# Mutations across the interface of an antibody Fv and an HxlR family transcriptional regulator

## The covered surface

The target is a bacterial HxlR family transcriptional regulator, and the antibody Fv covers a mixed patch of it. The light chain lies along a helix presenting Ala64, Arg67, Arg68, Glu70, Ala71, Gln74 and Lys81. The heavy chain, mainly through CDR-H3, reaches the loop at Gly21, Glu22 and Pro23 and the strand residue Cys61. Small nonpolar spots thus sit among charged side chains. Opposite charges meet at H:Arg97 with Glu22 and at L:Asp65 with Lys81.

Every structure and every binding outcome below is computed from modeled complexes of target and binder; none is measured. H: and L: mark the binder's heavy and light chains, and residues without a prefix belong to the target. Numbering is sequential along each chain. The parent sequence is the best design so far, and each trial starts from it.

Target sequence: MVVLDLLGRRTTLRILWELRGEPLTFRALQEACETNARLLNTRLAELKASGLVEHGEGGYCMTAEGRRLEAALQPLLGWAKQWAKRDPDGFDAADREQSGQER

Starting binder: VH: QVQLQESGPGLVKPSETLSLTCTVSGGSIKAYHWSWVRQPPGKGLEWIGYIDSSGNTNYNPSLKSRLTISVDMSKSQFSLTLSSATAADTAVYYCARMWKGEPSLGFAYWGQGTLVTVSS VL: DIVMTQSPLSLPVTPGEPASISCRSSQSLLHSNGLNYLAWYLQKPGQSPQLLIYLASLRYSGVPDRFSGSGSGTDFTLKISRVEAEDVGVYYCMQLLQLPYTFGQGTRLEIK

The two are predicted to dock like this:
């Protein structure tokens, strides 16, 4: 339940997805996630407190535990891509509703 | 954005020193291991060694006695010298970047490679 | 040194069919942090290697999901679910657990 509460917060999964691979600076991550600085800062603080993300010399990156979470989430993306092919516009509409009021 | 470019002579005579430079553009050099990797024609890849921005090196033991890797922070360059070159050193030489943090992720960025031929 | 052994060394495939490449290490690549330090690269003809998979199973950014990596310890597999013409090249596995870093000898994938 705790991890589901964390991952269910707006933008959290997007941040984890954009932090695949090498570190990103705050600005690079903000642009990649298409989010505002206040929300990004809040989500990064939560992810750091959870031990999934850290901030180092090269920027933000996932910890070893974050990499294990990344591996656990990778099959979900594959499923989601197949599901989206059946209704290609549905996800775009839902995603706009979640983020559109705050842009 | 990050780009790596190898440069140096394409022909080296036996017993002379093979010398190459990798120029890094478009990114920070402090958080990374800067590696050399080589590939003899028609053969596989061999890791040569790396250097970090503080000058700490690690070399492949197979080459260590002949190998020097150095970094010039002011030019954003790192260099390779391999003394006493032989025909066995003929290869395409790549520079490559790896994040130096844990866990090691592999080489996400490579130069284009440059062929060095060791021949009379 | 950790020896990396790939099989097969040559892999002719028909477009649209699956392909599977094996990589075996002489020592376990499983780190105490629970991650396997194994990467896969593709070197297309005339190009530098490109990273496909890191930590045994994670696809690098931009890599199609028809590529998948699996395995743990000493046995690892790269699979391509449906081979496309652009997948032609030489595939290398690489261990990053211990210095010196070492590569497998390569698997040449060709369209037959």
């Amino acid at each position: 339940m705790v991890v589901l509460d964390l991952l269910g917060r707006r933008t959290t999964l997007r941040i984890l997805w954009e932090l695949r691979g090498e570190p990103l600076t705050f600005r690079a991550l903000q642009e990649a996630c298409e989010t505002n600085a206040r929300l990004l800062n809040t989500r990064l603080a939560e992810l750091k407190a959870s031990g999934l993300v850290e901030h180092g010399e090269g920027g933000y990156c996932m910890t070893a535990e974050g990499r294990r979470l990344e591996a656990a989430l990778q099959p979900l993306l594959g499923w989601a891509k197949q599901w989206a092919k059946r209704d290609p516009d549905g996800f775009d509409a839902a995603d706009r509703e979640q983020s559109g009021q705050e842009r | 954005q990050v780009q790596l470019q190898e440069s140096g002579p394409g022909l080296v005579k036996p017993s002379e020193t093979l010398s190459l430079t990798c120029t890094v553009s478009g990114g920070s050099i402090k958080a990374y291991h800067w590696s050399w990797v080589r590939q003899p024609p028609g053969k596989g890849l061999e890791w040569i060694g790396y250097i970090d921005s503080s000058g700490n090196t690690n070399y492949n033991p197979s080459l260590k006695s002949r190998l020097t890797i150095s970094v010039d922070m002011s030019k954003s360059q790192f260099s390779l010298t391999l003394s006493s070159a032989t025909a066995a050193d003929t290869a395409v030489y790549y520079c490559a970047r790896m994040w130096k943090g844990e866990p090691s992720l592999g080489f996400a960025y490579w130069g284009q490679g440059t062929l060095v031929t060791v021949s009379s | 040194d950790i020896v990396m052994t790939q099989s097969p060394l040559s892999l002719p495939v028909t477009p649209g069919e699956p392909a599977s490449i094996s990589c075996r290490s002489s020592q376990s690549l499983l780190h105490s942090n629970g991650l396997n330090y194994l990467a896969w690269y593709l070197q297309k003809p005339g190009q530098s290697p490109q990273l496909l998979i890191y930590l045994a199973s994670l696809r690098y950014s931009g890599v199609p999901d028809r590529f998948s990596g699996s395995g743990s310890g000493t046995d690892f597999t790269l699979k391509i679910s449906r081979v496309e013409a652009e997948d032609v090249g030489v595939y290398y596995c690489m261990q990053l657990l211990q210095l010196p870093y070492t590569f497998g000898q390569g698997t040449r994938l060709e369209i037959k």

## Trial 1: L:Tyr54→Trp

L:Tyr54 is a framework residue beside CDR-L2. Its side chain hydrogen-bonds to the backbone of Gly21 and to Glu70. Should the binder carry Trp here, its affinity for the target is predicted to fall by a large margin, so the parent sequence stands. The model finds no reliable placement for Trp54. A likely reason is that the bulkier indole does not fit where the phenol did.

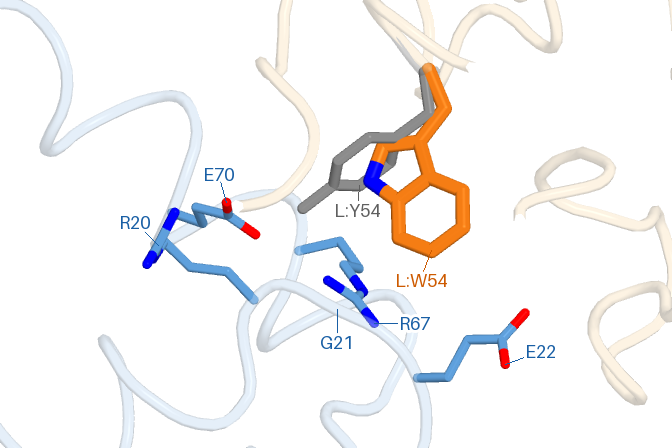
Close-up of L:Tyr54→Trp with target residues Arg20, Gly21, Glu22, Arg67 and Glu70 (old side chain gray, new one orange, target blue). These views use one predicted model apiece and draw its polar contacts as dashes; the text follows the consensus of the predictions, so the two can differ.

## Trial 2: H:Ala31→Tyr, L:Leu35→Phe, L:Asn36→Ser

H:Ala31, in CDR-H1, only grazes Gly58. L:Leu35, in CDR-L1, lies against Ala64 and Arg67, while neighboring L:Asn36 has no lasting contact. Assessed with all three mutations, the binder is predicted to underperform the parent sequence, which is kept. Tyr31 now rests on Glu57 and Gly58, and Phe35 adds Arg68 to its contacts. However, L:Asn33 loses Ala64, L:Leu55 loses Arg67 and L:Arg59 loses its packing on Gln74. The larger side chains may displace these neighbors, but the trial cannot say which mutation is responsible.

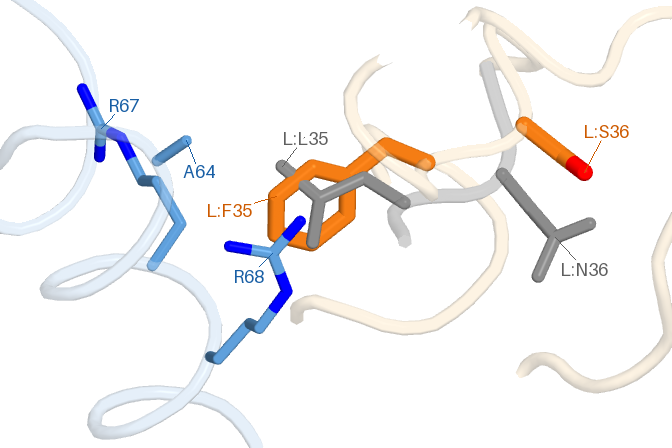
Close-up of L:Leu35→Phe and L:Asn36→Ser near target residues Ala64, Arg67 and Arg68.

## Trial 3: H:Leu105→Trp

H:Leu105, in CDR-H3, nestles against Gly21, Glu22 and Arg67. For the Trp variant, predicted affinity relative to the parent sequence falls far, and Leu is retained. Trp105 keeps only Arg67. H:Trp99 shifts from Pro23 and Cys61 toward Gly21, and L:Leu35 loses Arg67. H:Tyr109 gains Glu22 and L:Tyr54 gains a bond to the backbone of Arg20, apparently without compensating. The extra bulk probably disturbs the packing of the loop.

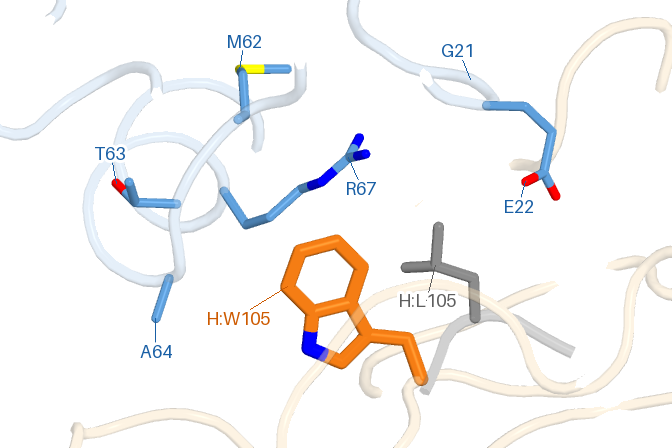
Close-up of H:Leu105→Trp with target residues Gly21, Glu22, Met62, Thr63, Ala64 and Arg67.

## Trial 4: L:Leu35→Phe, L:Ser57→Asn, L:Leu58→Met

L:Leu35 again starts against Ala64 and Arg67. In CDR-L2, the backbone of L:Ser57 hydrogen-bonds to Gln74, and L:Leu58 covers Glu70 and Ala71. Should the binder carry these three mutations, its affinity is predicted to drop heavily; the parent sequence is unchanged. None of the new residues settles into a trustworthy position, so the contacts offer no explanation and the blame cannot be divided.

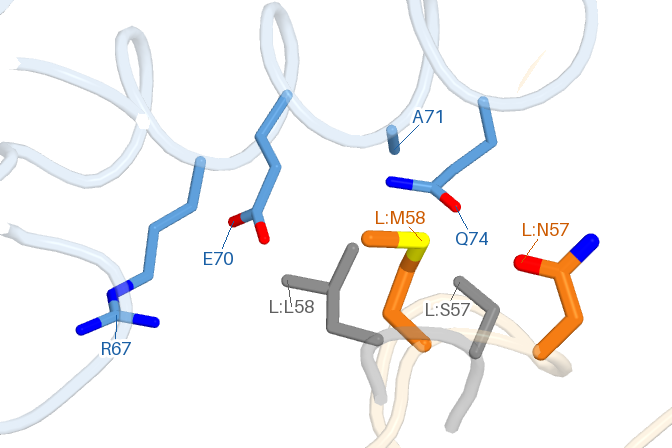
Close-up of L:Leu58→Met and L:Ser57→Asn with target residues Arg67, Glu70, Ala71 and Gln74.

## Trial 5: L:Tyr54→Asn, L:Leu55→Thr, L:Leu58→Val

In the parent sequence, L:Tyr54 bonds to the Gly21 backbone and Glu70, L:Leu55 sits on Arg67, and L:Leu58 covers Glu70 and Ala71. Assessed together, these mutations leave the binder predicted to do worse than the parent sequence, which remains in place. Asn54 merely brushes Arg20, Thr55 touches nothing steadily, and Val58 meets Arg20 and Glu70 but not Ala71. The backbone bonds of L:Ser57 and L:Arg59 to Gln74 disappear, though L:Arg59 gains one to Arg20. Smaller side chains plausibly leave the helix less well covered, with no single culprit identified.

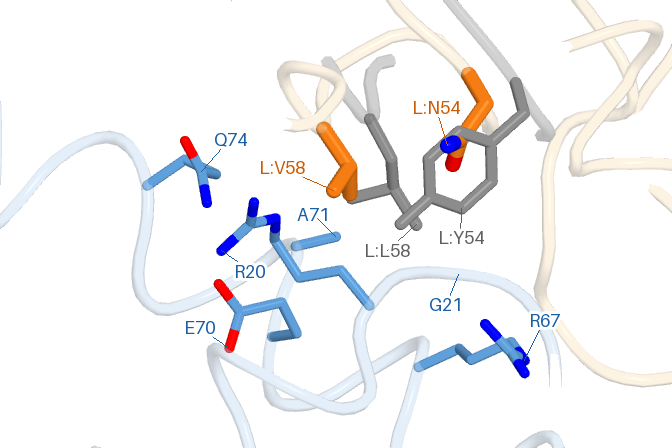
Close-up of L:Leu58→Val and L:Tyr54→Asn with target residues Arg20, Gly21, Arg67, Glu70, Ala71 and Gln74.

## Trial 6: H:Ser53→Asp

H:Ser53, in CDR-H2, has no lasting contact with the target. For the Asp variant, predicted affinity stays level with the parent sequence, and Ser is kept. Asp53 sits near Glu57, a pairing of like charges, while H:Lys100 forms a salt bridge with that same Glu57. The unfavorable and favorable charges may roughly cancel.

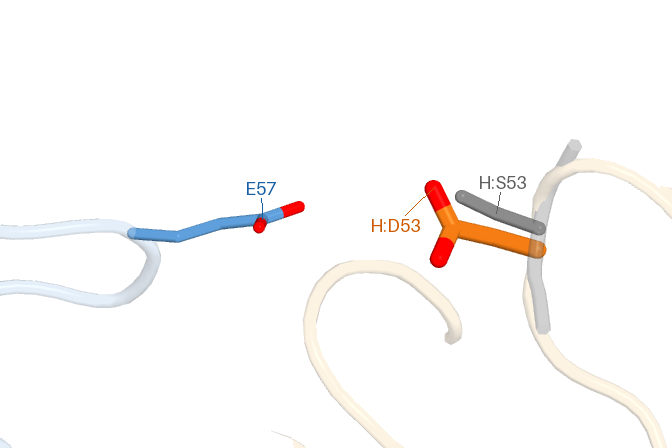
Close-up of H:Ser53→Asp beside target residue Glu57.

## Trial 7: L:Leu58→Ser

L:Leu58 is tested alone here, starting from its packing on Glu70 and Ala71. Should the binder carry Ser instead, its affinity for the target is expected to fall, and Leu stays. Ser58 hydrogen-bonds to Glu70 but no longer covers Ala71. L:Tyr54 turns from Glu70 to Arg20, and L:Ser57 and L:Arg59 lose their backbone bonds to Gln74. One polar contact seems a poor exchange for a greasy side chain over this helix.

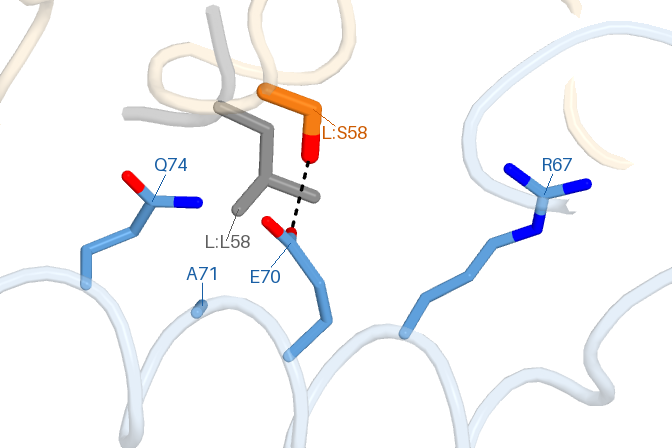
Close-up of L:Leu58→Ser with target residues Arg67, Glu70, Ala71 and Gln74.

## Trial 8: H:Tyr32→His

H:Tyr32, in CDR-H1, makes only marginal contact with Glu22. Assessed with His in its place, the binder is predicted to fall far short of the parent sequence, which is retained. His32 has no dependable modeled position. So slight a starting contact does not explain so large a loss.

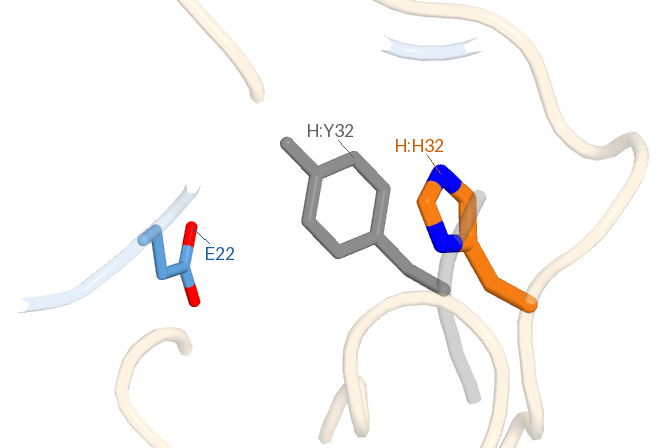
Close-up of H:Tyr32→His near target residue Glu22.

## Trial 9: H:Tyr32→His, H:Pro103→Arg, L:Leu35→Tyr

His32 returns with two companions. H:Pro103, in CDR-H3, rests on Arg67, and L:Leu35 on Ala64 and Arg67. For this triple variant, predicted affinity sinks far below that of the parent sequence, which carries on unaltered. No new side chain is placed with confidence. His32 alone gives a similarly large predicted loss, so the effects of Arg103 and Tyr35 remain unknown.

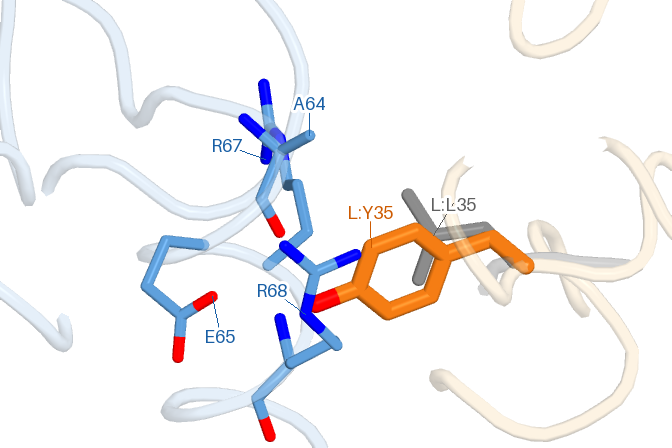
Close-up of L:Leu35→Tyr, laid onto the earlier design's pose, with target residues Ala64, Glu65, Arg67 and Arg68.

## Trial 10: L:Ser57→Leu

L:Ser57 meets Gln74 through its backbone, not its side chain. Should the binder carry Leu here, its affinity is predicted to hold steady, and the parent sequence keeps Ser. The backbone bond to Gln74 survives, and L:Tyr54 additionally packs on Gly21. Since the main contact does not depend on the side chain, the small effect is understandable.

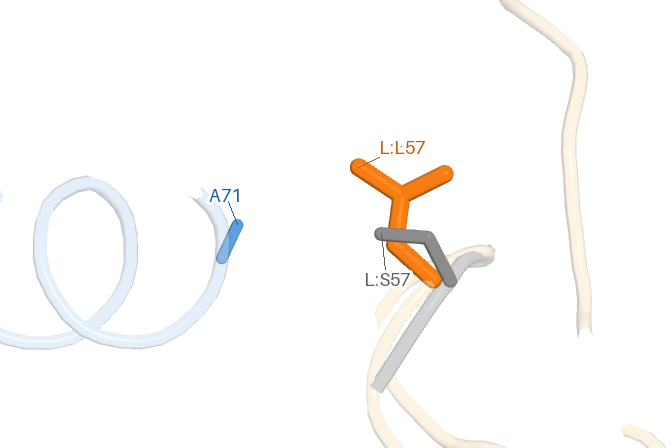
Close-up of L:Ser57→Leu near target residue Ala71.

## Trial 11: L:Tyr54→Met, L:Leu55→Gln, L:Arg59→Lys

L:Tyr54 starts with its bonds to the Gly21 backbone and Glu70, and L:Leu55 with its packing on Arg67. L:Arg59 both packs on Gln74 and bonds to it through its backbone. Assessed as a trio, the mutations are predicted to leave the binder far behind the parent sequence, which persists. The model places none of them reliably, so neither a cause nor a culprit can be named.

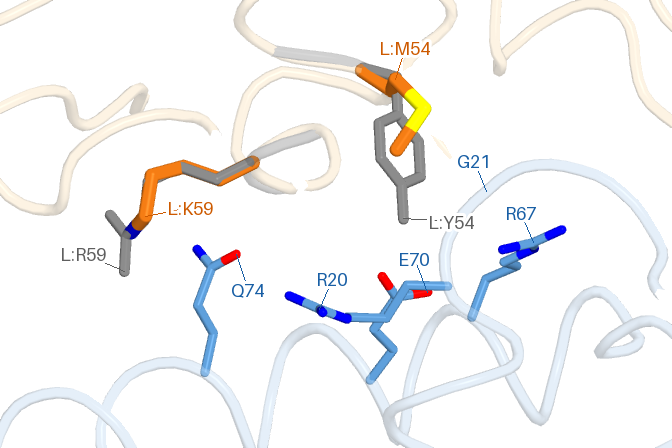
Close-up of L:Tyr54→Met and L:Arg59→Lys, laid onto the earlier design's pose, with target residues Arg20, Gly21, Arg67, Glu70 and Gln74.

## Trial 12: H:Pro103→Ser

H:Pro103 is now changed alone, from its packing on Arg67. For the Ser variant, predicted affinity rises above that of the parent sequence, and Ser103 is carried forward. It still packs on Arg67, while its side chain hydrogen-bonds to the backbone of Met62 and its own backbone bonds to Arg67. H:Leu105 gives up Glu22 and Arg67, H:Tyr109 gains Glu22, and L:Tyr54 swaps the Gly21 backbone for that of Arg20. The likely benefit is a small polar group that proline lacks.

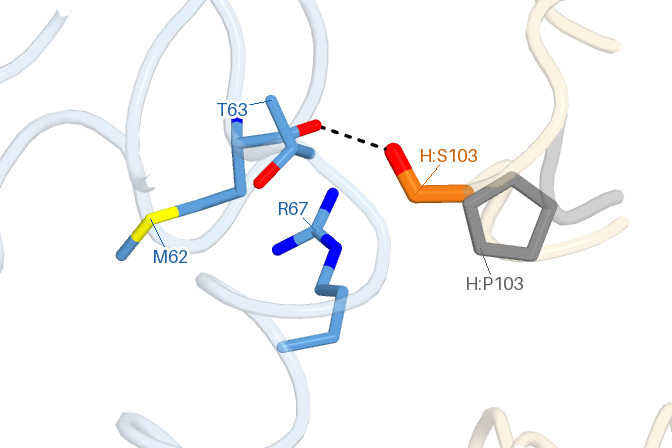
Close-up of H:Pro103→Ser with target residues Met62, Thr63 and Arg67.

## Trial 13: H:Ala108→Ile, L:Tyr54→Pro, L:Ser61→Lys

In the updated parent sequence, H:Ala108 of CDR-H3 just reaches Glu22, L:Tyr54 bonds to the Arg20 backbone and Glu70, and L:Ser61 of CDR-L2 touches nothing steadily. Should the binder carry all three mutations, its affinity is predicted to rise, and all three are carried forward. Ile108 packs on Glu22 and Lys61 on Arg20, whereas Pro54 has no lasting contact. H:Tyr32 gains Glu22, H:Leu105 and L:Leu58 gain Arg67, and H:Trp99 leaves Glu22. The larger Ile may help by covering more surface, but the trial does not separate the three.

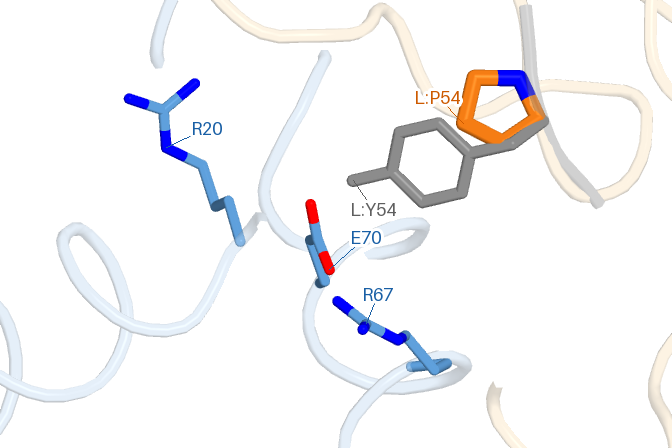
Close-up of L:Tyr54→Pro with target residues Arg20, Arg67 and Glu70.

## Trial 14: L:Leu58→Ala

L:Leu58 now spans Arg67, Glu70 and Ala71. Assessed with Ala there, the binder is predicted to trail the parent sequence by a wide margin, and Leu remains. Ala58 has no steady contact, and the backbone bonds of L:Ser57 and L:Arg59 to Gln74 and of H:Ser103 to Arg67 are lost. Ala is probably too short to cover the helix.

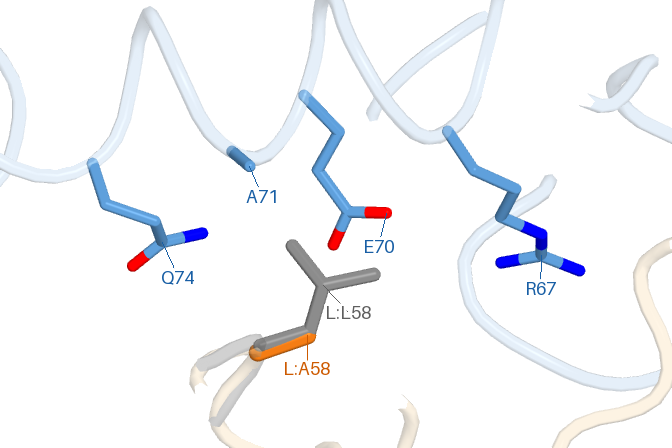
Close-up of L:Leu58→Ala with target residues Arg67, Glu70, Ala71 and Gln74.

## Trial 15: H:Trp99→Arg, H:Lys100→Ser, L:Lys61→Ser

H:Trp99 packs on Pro23 and Cys61, H:Lys100 pairs with Glu57, and L:Lys61 lies on Arg20. For this triple variant, predicted affinity drops far below the parent sequence, which is left as it was. Arg99 keeps both contacts and adds a salt bridge to Glu54, but Ser100 touches nothing steadily and Ser61 barely meets Arg20. Losing the charge pair with Glu57 may contribute, though the shares cannot be separated.

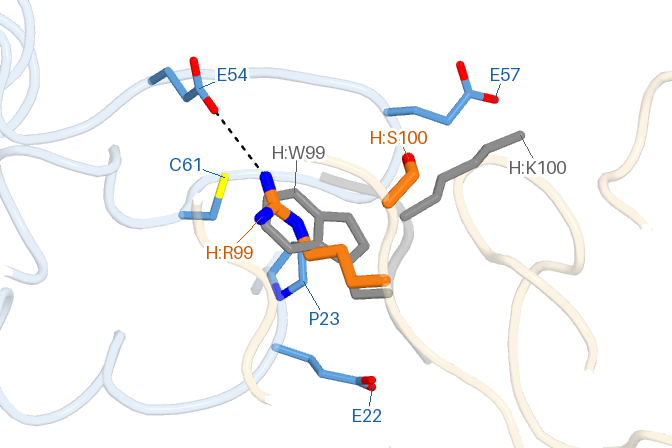
Close-up of H:Trp99→Arg and H:Lys100→Ser with target residues Glu22, Pro23, Glu54, Glu57 and Cys61.

## The resulting binder

The overall best is the parent sequence left after Trial 15. It carries H:Ser103, H:Ile108, L:Pro54 and L:Lys61, and is predicted to bind far better than the starting design.

Final binder: VH: QVQLQESGPGLVKPSETLSLTCTVSGGSIKAYHWSWVRQPPGKGLEWIGYIDSSGNTNYNPSLKSRLTISVDMSKSQFSLTLSSATAADTAVYYCARMWKGESSLGFIYWGQGTLVTVSS VL: DIVMTQSPLSLPVTPGEPASISCRSSQSLLHSNGLNYLAWYLQKPGQSPQLLIPLASLRYKGVPDRFSGSGSGTDFTLKISRVEAEDVGVYYCMQLLQLPYTFGQGTRLEIK

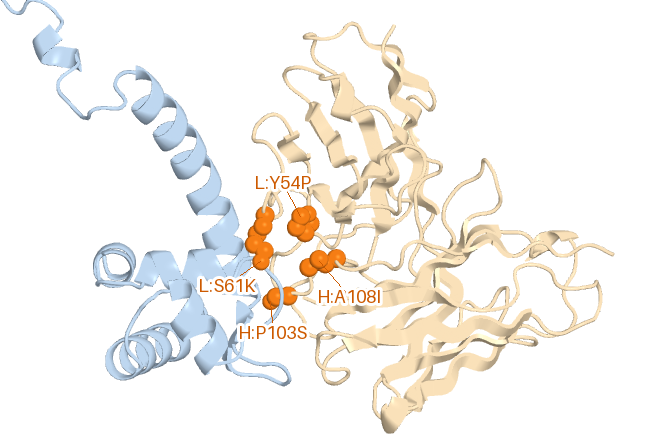
The whole final complex, target pale blue and binder pale orange, with the side chains that differ from the start as orange spheres.

## What this target wants from a binder

The predictions favor a full-sized, greasy side chain at L:58 above Arg67, Glu70 and Ala71. Ser and Ala both lose ground there on their own, and Val and Met do no better in company. They also favor Leu over Trp at H:105, and Tyr over His at H:32, though the latter preference lacks a clear explanation. At H:103, small, polar Ser is favored beside Met62 and Arg67.

Other lessons are less certain. Leu at L:35 is never improved upon, but its replacements always come with other mutations. Ile at H:108 and Lys at L:61 look promising only as part of a group. At L:54, Trp is unfavorable alone, while Pro is tolerated within the best combination, so the hydrogen bonds of Tyr do not appear essential. The side chains at H:53 and L:57 seem freer, as Asp and Leu respectively change little.

Acidic Glu22 and Glu57 are met by H:Arg97 and H:Lys100, and basic Lys81 by L:Asp65; keeping these opposite charges is sensible, though none is tested alone. Above all, the predictions caution against adding bulk in tight places or trimming the side chain that covers the helix.